The target was a DUF5818 domain-containing protein from Sphingosinicella.

Target sequence: MARRVTDTGLLLRSETGLVLRRDDGGTWQLDAPRSAEALVGRRVRITAWRTGFDRLSVADVTPG

Starting nanobody, numbered sequentially along the chain: QVQLVESGGGLVQAGGSLRLSCAASGSIPGVVDEGWYRQAPGKQRELVATISSNGRTDYADSVKGRFTISRDNAKNTVYLQMNSLKPEDTAVYYCRHWILDGVTIFQYWGQGTQVTVSS

Predicted complex (target, then binder):
Amino acid sequence: MARRVTDTGLLLRSETGLVLRRDDGGTWQLDAPRSAEALVGRRVRITAWRTGFDRLSVADVTPG
Amino acid sequence: QVQLVESGGGLVQAGGSLRLSCAASGSIPGVVDEGWYRQAPGKQRELVATISSNGRTDYADSVKGRFTISRDNAKNTVYLQMNSLKPEDTAVYYCRHWILDGVTIFQYWGQGTQVTVSS
């Protein structure tokens, strides 16, 4: 099973989808719900499953 | 504009070492992550190592303990020290930078440097 991840950071757009610039440093490439597009440019908290070295499948994205 | 130039590749015997360099031209505001990828003939490009702006590093399992990524901010250069090289490390090695501009993150790739490890 993929590992569960909860993380925070700045939600950004890239050529290939959404990215989280982590508060702890580094980035996650996100497979996220379409609704998350509305939060680009804002700080968010995510709950996700790790699906690759730097990739998450996002279950939930909330401001904050 | 950002241009990335890899160097340091070459032919080396198994068990040997190489140090790859990825030099960035000009100032690079907004670097978030930098990394090394490799692509062997007939295979997909794979991630080798990453280094974040705060210095956190991560490695693919196949290279842990043998490869070390590092950065010299004064030279705008990222390095990959490759020790205990094996024939399966043979590939074209690419550096990649993630650059933040506004709310968009851009990726930039170098042209690659060939590493060939002979038995």

All structures and effects described here came from computational prediction, and none was confirmed by experiment.

The first variant carried D33Q, in CDR1 of the nanobody. Asp33 had rested against the target's Gly26 and Thr27, hydrogen bonding to the threonine's side chain and backbone. The substitution was predicted to strengthen binding, and this variant became the current lead. Gln33 kept its packing and side-chain hydrogen bond with Thr27, while the binder's Ile105 lost touch with target Ser14. No added contact explained the gain, although a neutral amide may have been easier to bury than a charged carboxylate.

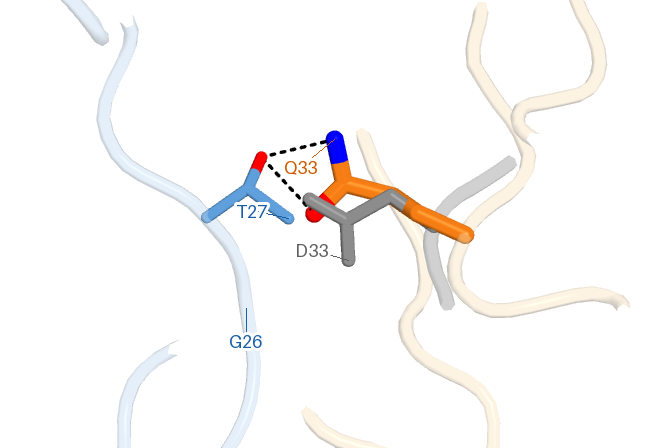
D33Q beside target Gly26 and Thr27, with the old side chain in gray, the new one in orange and target residues in blue. Only one of the repeated predictions is pictured each time, with dashes for its possible hydrogen bonds; a bond that most other predictions lack is treated as absent in the text.

I105Y altered a CDR3 residue that lay against target Leu12 and formed a backbone-to-backbone hydrogen bond with Arg13, on a strand of the target. Computed binding went down sharply, and the complex could no longer be modelled reliably. Tyrosine was probably too bulky to fit where the two backbones met.

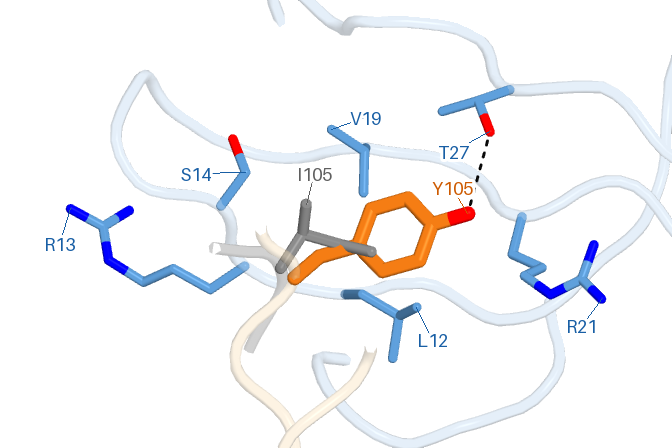
I105Y with target Leu12, Arg13, Ser14, Val19, Arg21 and Thr27.

The neighboring binder residue, Thr104, only grazed target Arg13. Its substitution, T104A, was predicted to be very harmful and left the binding mode uncertain. So faint a contact could not account for this. Threonine's branched side chain favors an extended backbone, however, and may have held CDR3 in shape for pairing with the target strand.

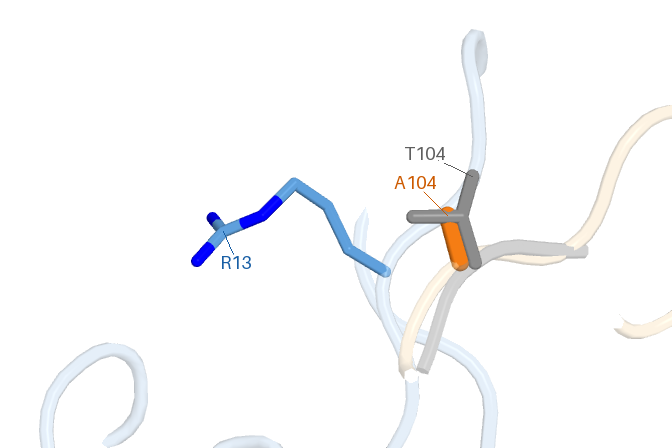
T104A with target Arg13.

In CDR2, R56F replaced an arginine that made a salt bridge with target Asp24 while lying near the like charge of Arg22. This variant was expected to be a much weaker binder, and no dependable arrangement of the complex emerged. A hydrophobic ring was probably a poor match for such a charged patch, even though it removed a possible repulsion.

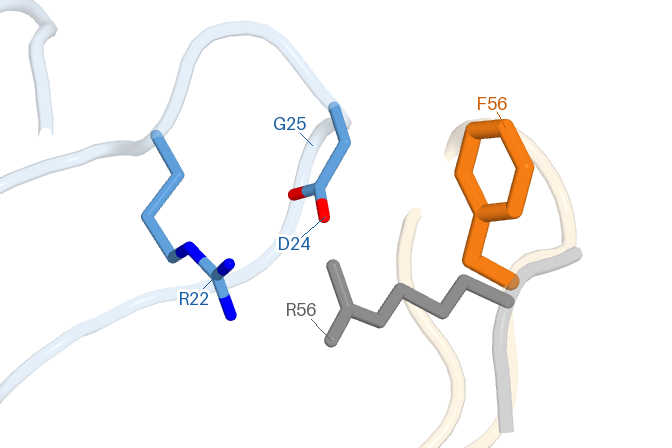
R56F with target Arg22, Asp24 and Gly25.

N54G removed a CDR2 side chain that brushed the target's Asp24 and Gly25. The change was computed to be unfavorable. Gly54 made no lasting contact with the target, and its flexibility may also have loosened the loop.

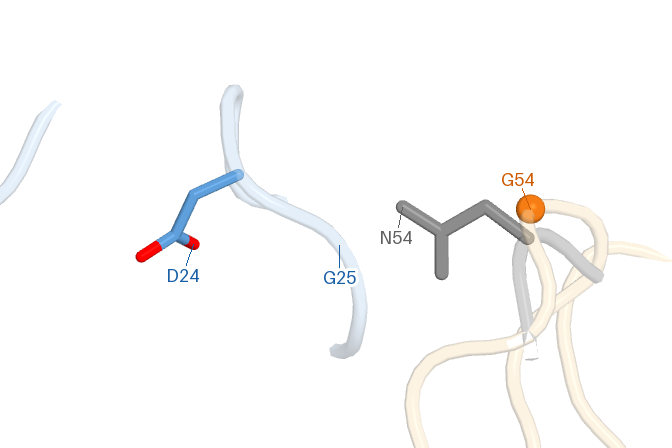
N54G with target Asp24 and Gly25.

Q33R returned to CDR1, where Gln33 of the current lead packed against target Thr27 and hydrogen bonded to it. Computed binding went down. Arg33 preserved both interactions and added a salt bridge with target Asp54, so the contacts alone did not explain the decline. The cost of confining a long, charged side chain may have outweighed the new ion pair.

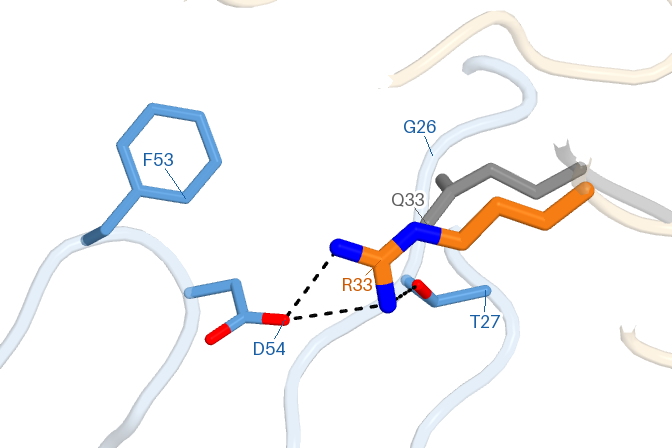
Q33R with target Gly26, Thr27, Phe53 and Asp54.

S53D placed a carboxylate in CDR2, where Ser53 had scarcely reached target Arg21. It was predicted to strengthen binding greatly, and the current lead now carried both D33Q and S53D. Asp53 formed a salt bridge with Arg21, while the binder's Arg56 lost its bridge to target Asp24. The exchange probably paid off because a nearly idle position now supplied a complementary charge.

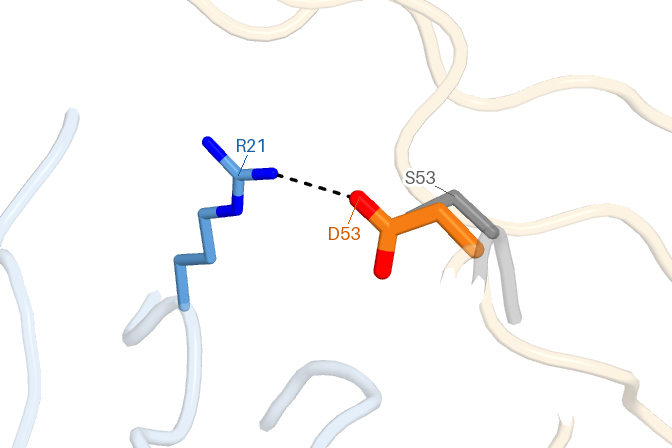
S53D with target Arg21.

I105D brought the same acidic side chain to CDR3, in place of the isoleucine that packed on target Leu12 and shared a backbone hydrogen bond with Arg13. The substitution was computed to be strongly unfavorable, and the binder's placement became unreliable. Aspartate likely could not shed its water cheaply beside a leucine, and it is also a poor strand former.

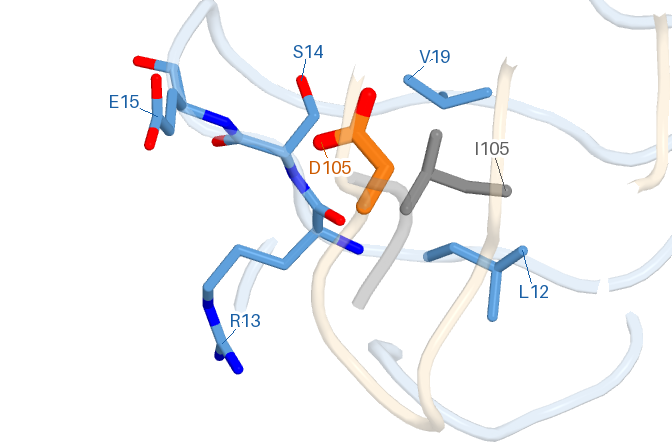
I105D, overlaid on the earlier design's pose, with target Leu12, Arg13, Ser14, Glu15 and Val19.

V32I added a methylene group to a CDR1 residue that leaned on target Arg21. It was predicted to be harmless but of no clear benefit, so the current lead kept valine. Ile32 packed on the same arginine, suggesting that either side chain covered the available surface adequately.

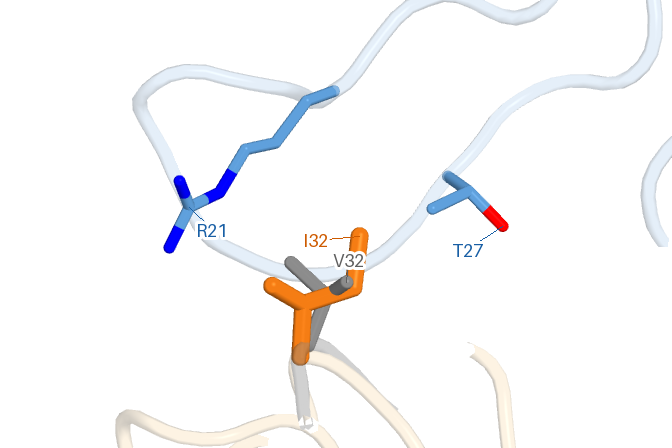
V32I with target Arg21 and Thr27.

I105V shortened the CDR3 isoleucine that sat against target Leu12 and paired through its backbone with Arg13. This variant was expected to be a weaker binder. Val105 retained both interactions but presumably filled the space less completely. Taken with the tyrosine and aspartate variants, it pointed to a site that needed a hydrophobic side chain of closely matched size.

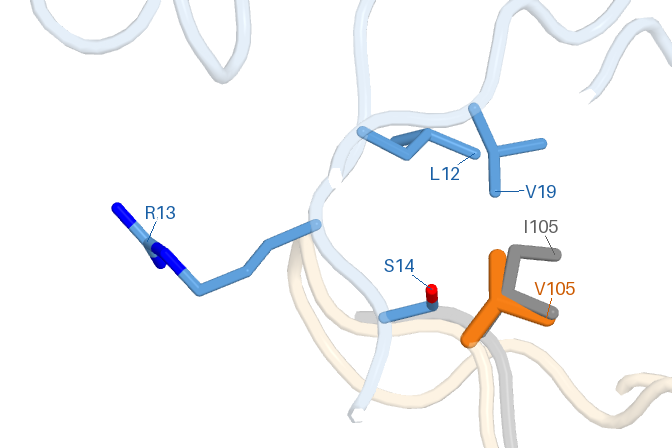
I105V with target Leu12, Arg13, Ser14 and Val19.

Binder Leu100, also in CDR3, packed on target Leu12 as well. Exchanging it for its isomer, L100I, was predicted to weaken binding. Ile100 still touched Leu12, and the binder's Ile105 even regained contact with target Ser14. The contacts offered no clear cause, though branching nearer the backbone may have spoiled the fit.

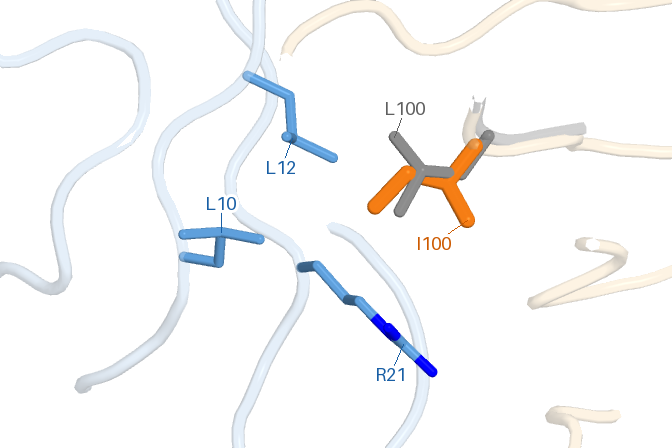
L100I with target Leu10, Leu12 and Arg21.

R56I revisited the CDR2 arginine, which in the current lead remained near target Arg22 but no longer bridged to Asp24. Computed binding fell steeply. Ile56 made only glancing contact with Asp24. Loss of the salt bridge therefore could not be the whole explanation at this position, and the results with both phenylalanine and isoleucine suggested a need for arginine's reach or polarity.

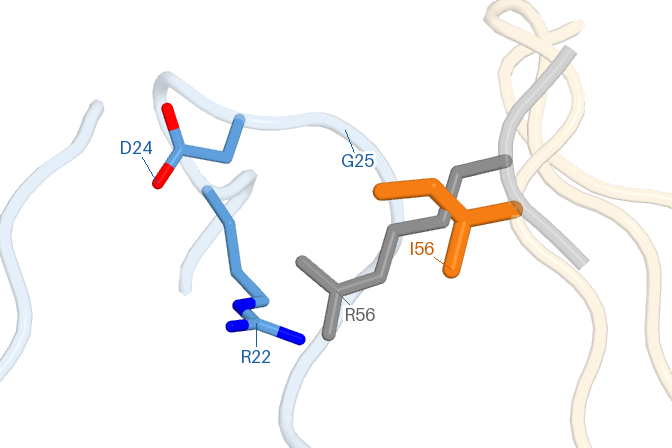
R56I with target Arg22, Asp24 and Gly25.

Q33R was then tried with Asp53 present in the binder, a background in which Gln33 hydrogen bonded to both the side chain and backbone of target Thr27. This time it was predicted to be very harmful. Arg33 packed on Thr27, kept the side-chain hydrogen bond and again bridged to target Asp54, but it lacked the backbone bond. That loss may have added to the penalty seen earlier.

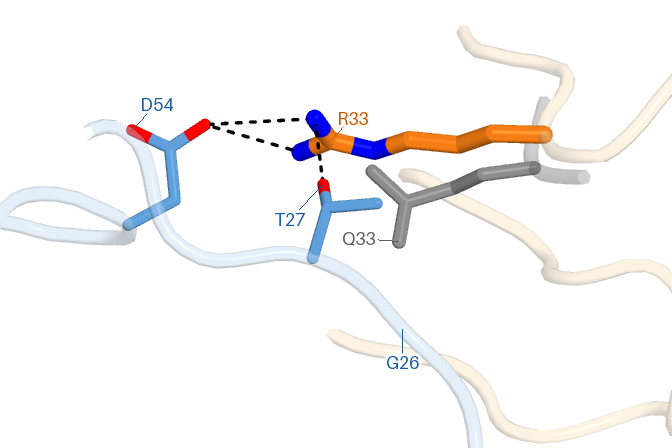
Q33R with target Gly26, Thr27 and Asp54.

Q107F put an aromatic ring in CDR3, where Gln107 had made only marginal contact with target Gln29. Computed binding went up substantially, and Q107F joined D33Q and S53D in the current lead. Phe107 lay against the target loop formed by Ser14, Glu15 and Thr16. Its broad face probably covered surface that glutamine had left unused, since even polar residues offer carbon atoms for packing.

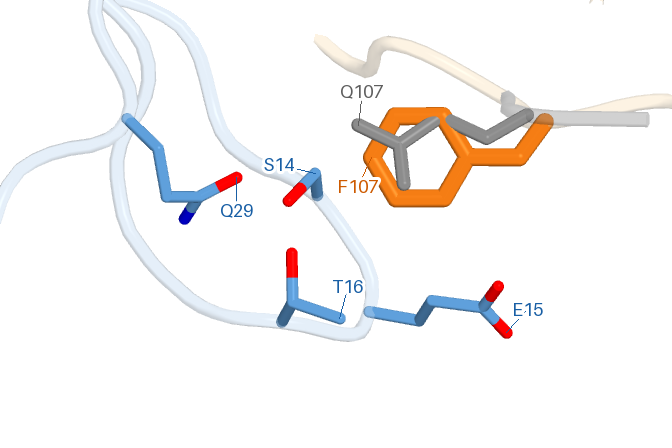
Q107F with target Ser14, Glu15, Thr16 and Gln29.

V103M lengthened a CDR3 residue that packed on target Val40 and Gly41 and hydrogen bonded, backbone to backbone, with Arg13. The substitution was computed to be essentially neutral and was not carried forward. Met103 reproduced the same contacts, so its extra length apparently found nothing useful to reach.

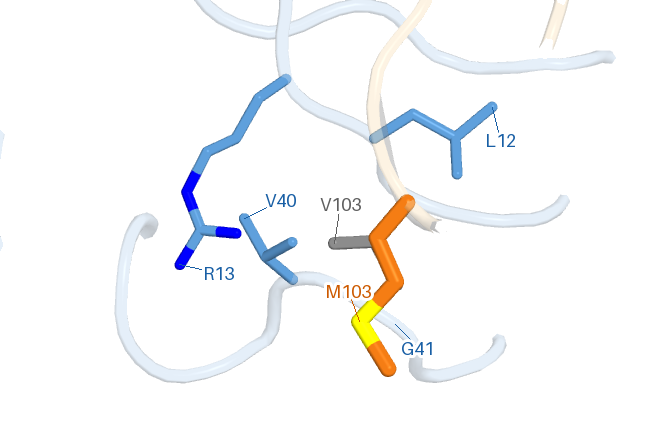
V103M with target Leu12, Arg13, Val40 and Gly41.

F107Y added a hydroxyl to the binder's ring that lay on target Ser14, Glu15 and Thr16. Predicted binding hardly moved, and the current lead kept phenylalanine. Tyr107 maintained the packing and gained hydrogen bonds with target Ser14, Thr16 and Gln29. These may merely have replaced bonds to water, leaving the ring as the likely source of the benefit.

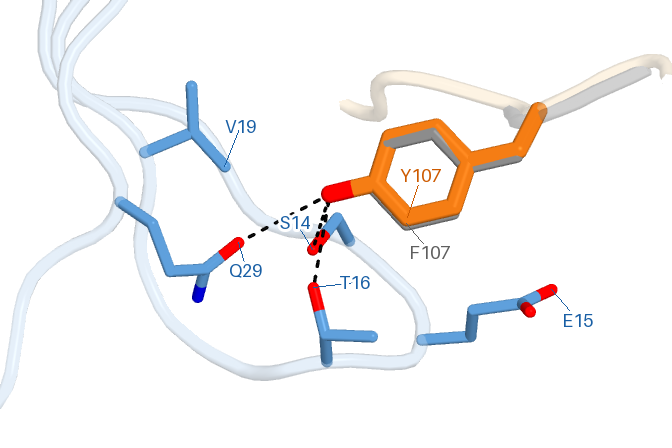
F107Y with target Ser14, Glu15, Thr16, Val19 and Gln29.

W98H reduced the size of a CDR3 aromatic residue that only skimmed target Thr27. It was predicted to weaken binding, although His98 formed a hydrogen bond with that threonine. The larger tryptophan may have filled space or supported the binder's own loops in a way that the new bond could not replace.

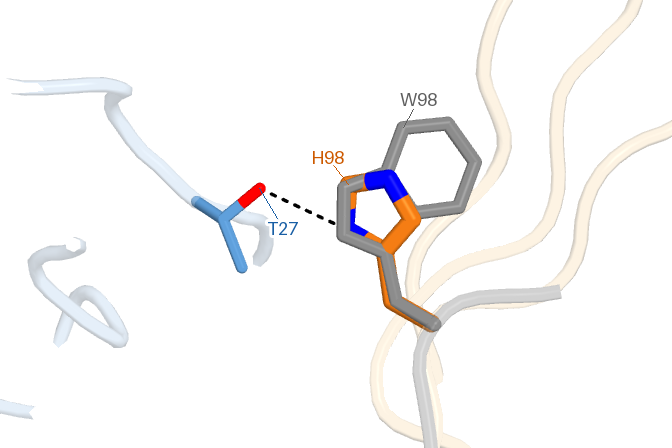
W98H with target Thr27.

V103I slightly enlarged the CDR3 valine that rested on target Val40 and Gly41 and paired with the backbone of Arg13. The variant was expected to bind about as well as the current lead and was not retained. Ile103 kept the same contacts, as methionine had, suggesting that this site tolerated extra hydrophobic bulk without rewarding it.

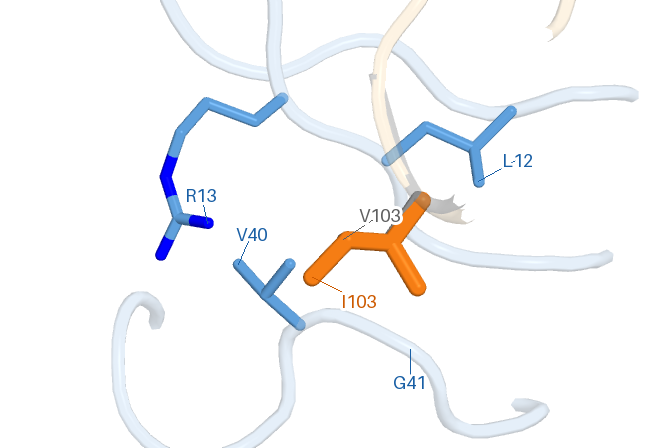
V103I with target Leu12, Arg13, Val40 and Gly41.

The best design overall combined D33Q, S53D and Q107F. It was expected to be a much stronger binder than the starting nanobody, and its interface was modelled with confidence.

Final sequence: QVQLVESGGGLVQAGGSLRLSCAASGSIPGVVQEGWYRQAPGKQRELVATISDNGRTDYADSVKGRFTISRDNAKNTVYLQMNSLKPEDTAVYYCRHWILDGVTIFFYWGQGTQVTVSS

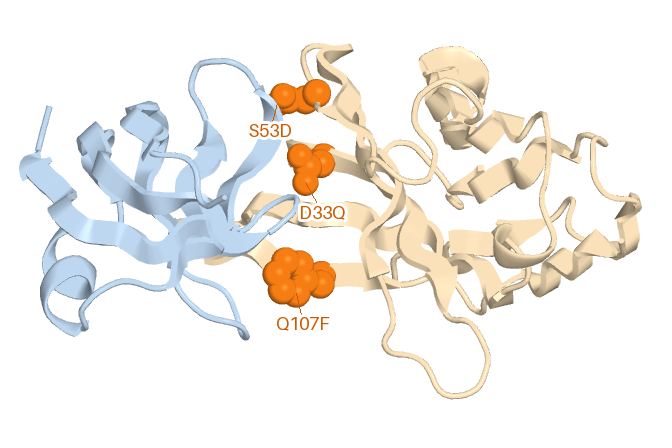
The final complex, with the target in pale blue, the binder in pale orange and the side chains that differ from the start as orange spheres.

Against this target, the predictions favored a CDR3 that paired with the backbone of target Arg13 through binder positions 103 and 105, with Leu100 and Ile105 packed on target Leu12. They also favored keeping the binder's Thr104 and Trp98, and placing an aromatic ring, phenylalanine or tyrosine, at position 107 against the target's Ser14 to Thr16 loop. Position 103 accepted valine, isoleucine or methionine.

In the other loops, the preferred arrangement had binder Asp53 opposite target Arg21, with valine or isoleucine at position 32 packing on that arginine. Neutral Gln33 was favored for hydrogen bonding to target Thr27, as were Asn54 and Arg56 beside target Asp24 and Gly25. The binder's Leu47, Asp58 and Ala60 packed on target Phe53, but their importance was not tested.

The predictions argued against changing the size or polarity of binder Ile105, placing hydrophobic residues at 56 or arginine at 33, and trimming side chains at 54, 98 or 104 merely because they made little contact. An added hydrogen bond or salt bridge was not enough by itself, and the largest computed gains came where a barely engaged residue gave way to one that complemented the nearby target surface in charge or shape.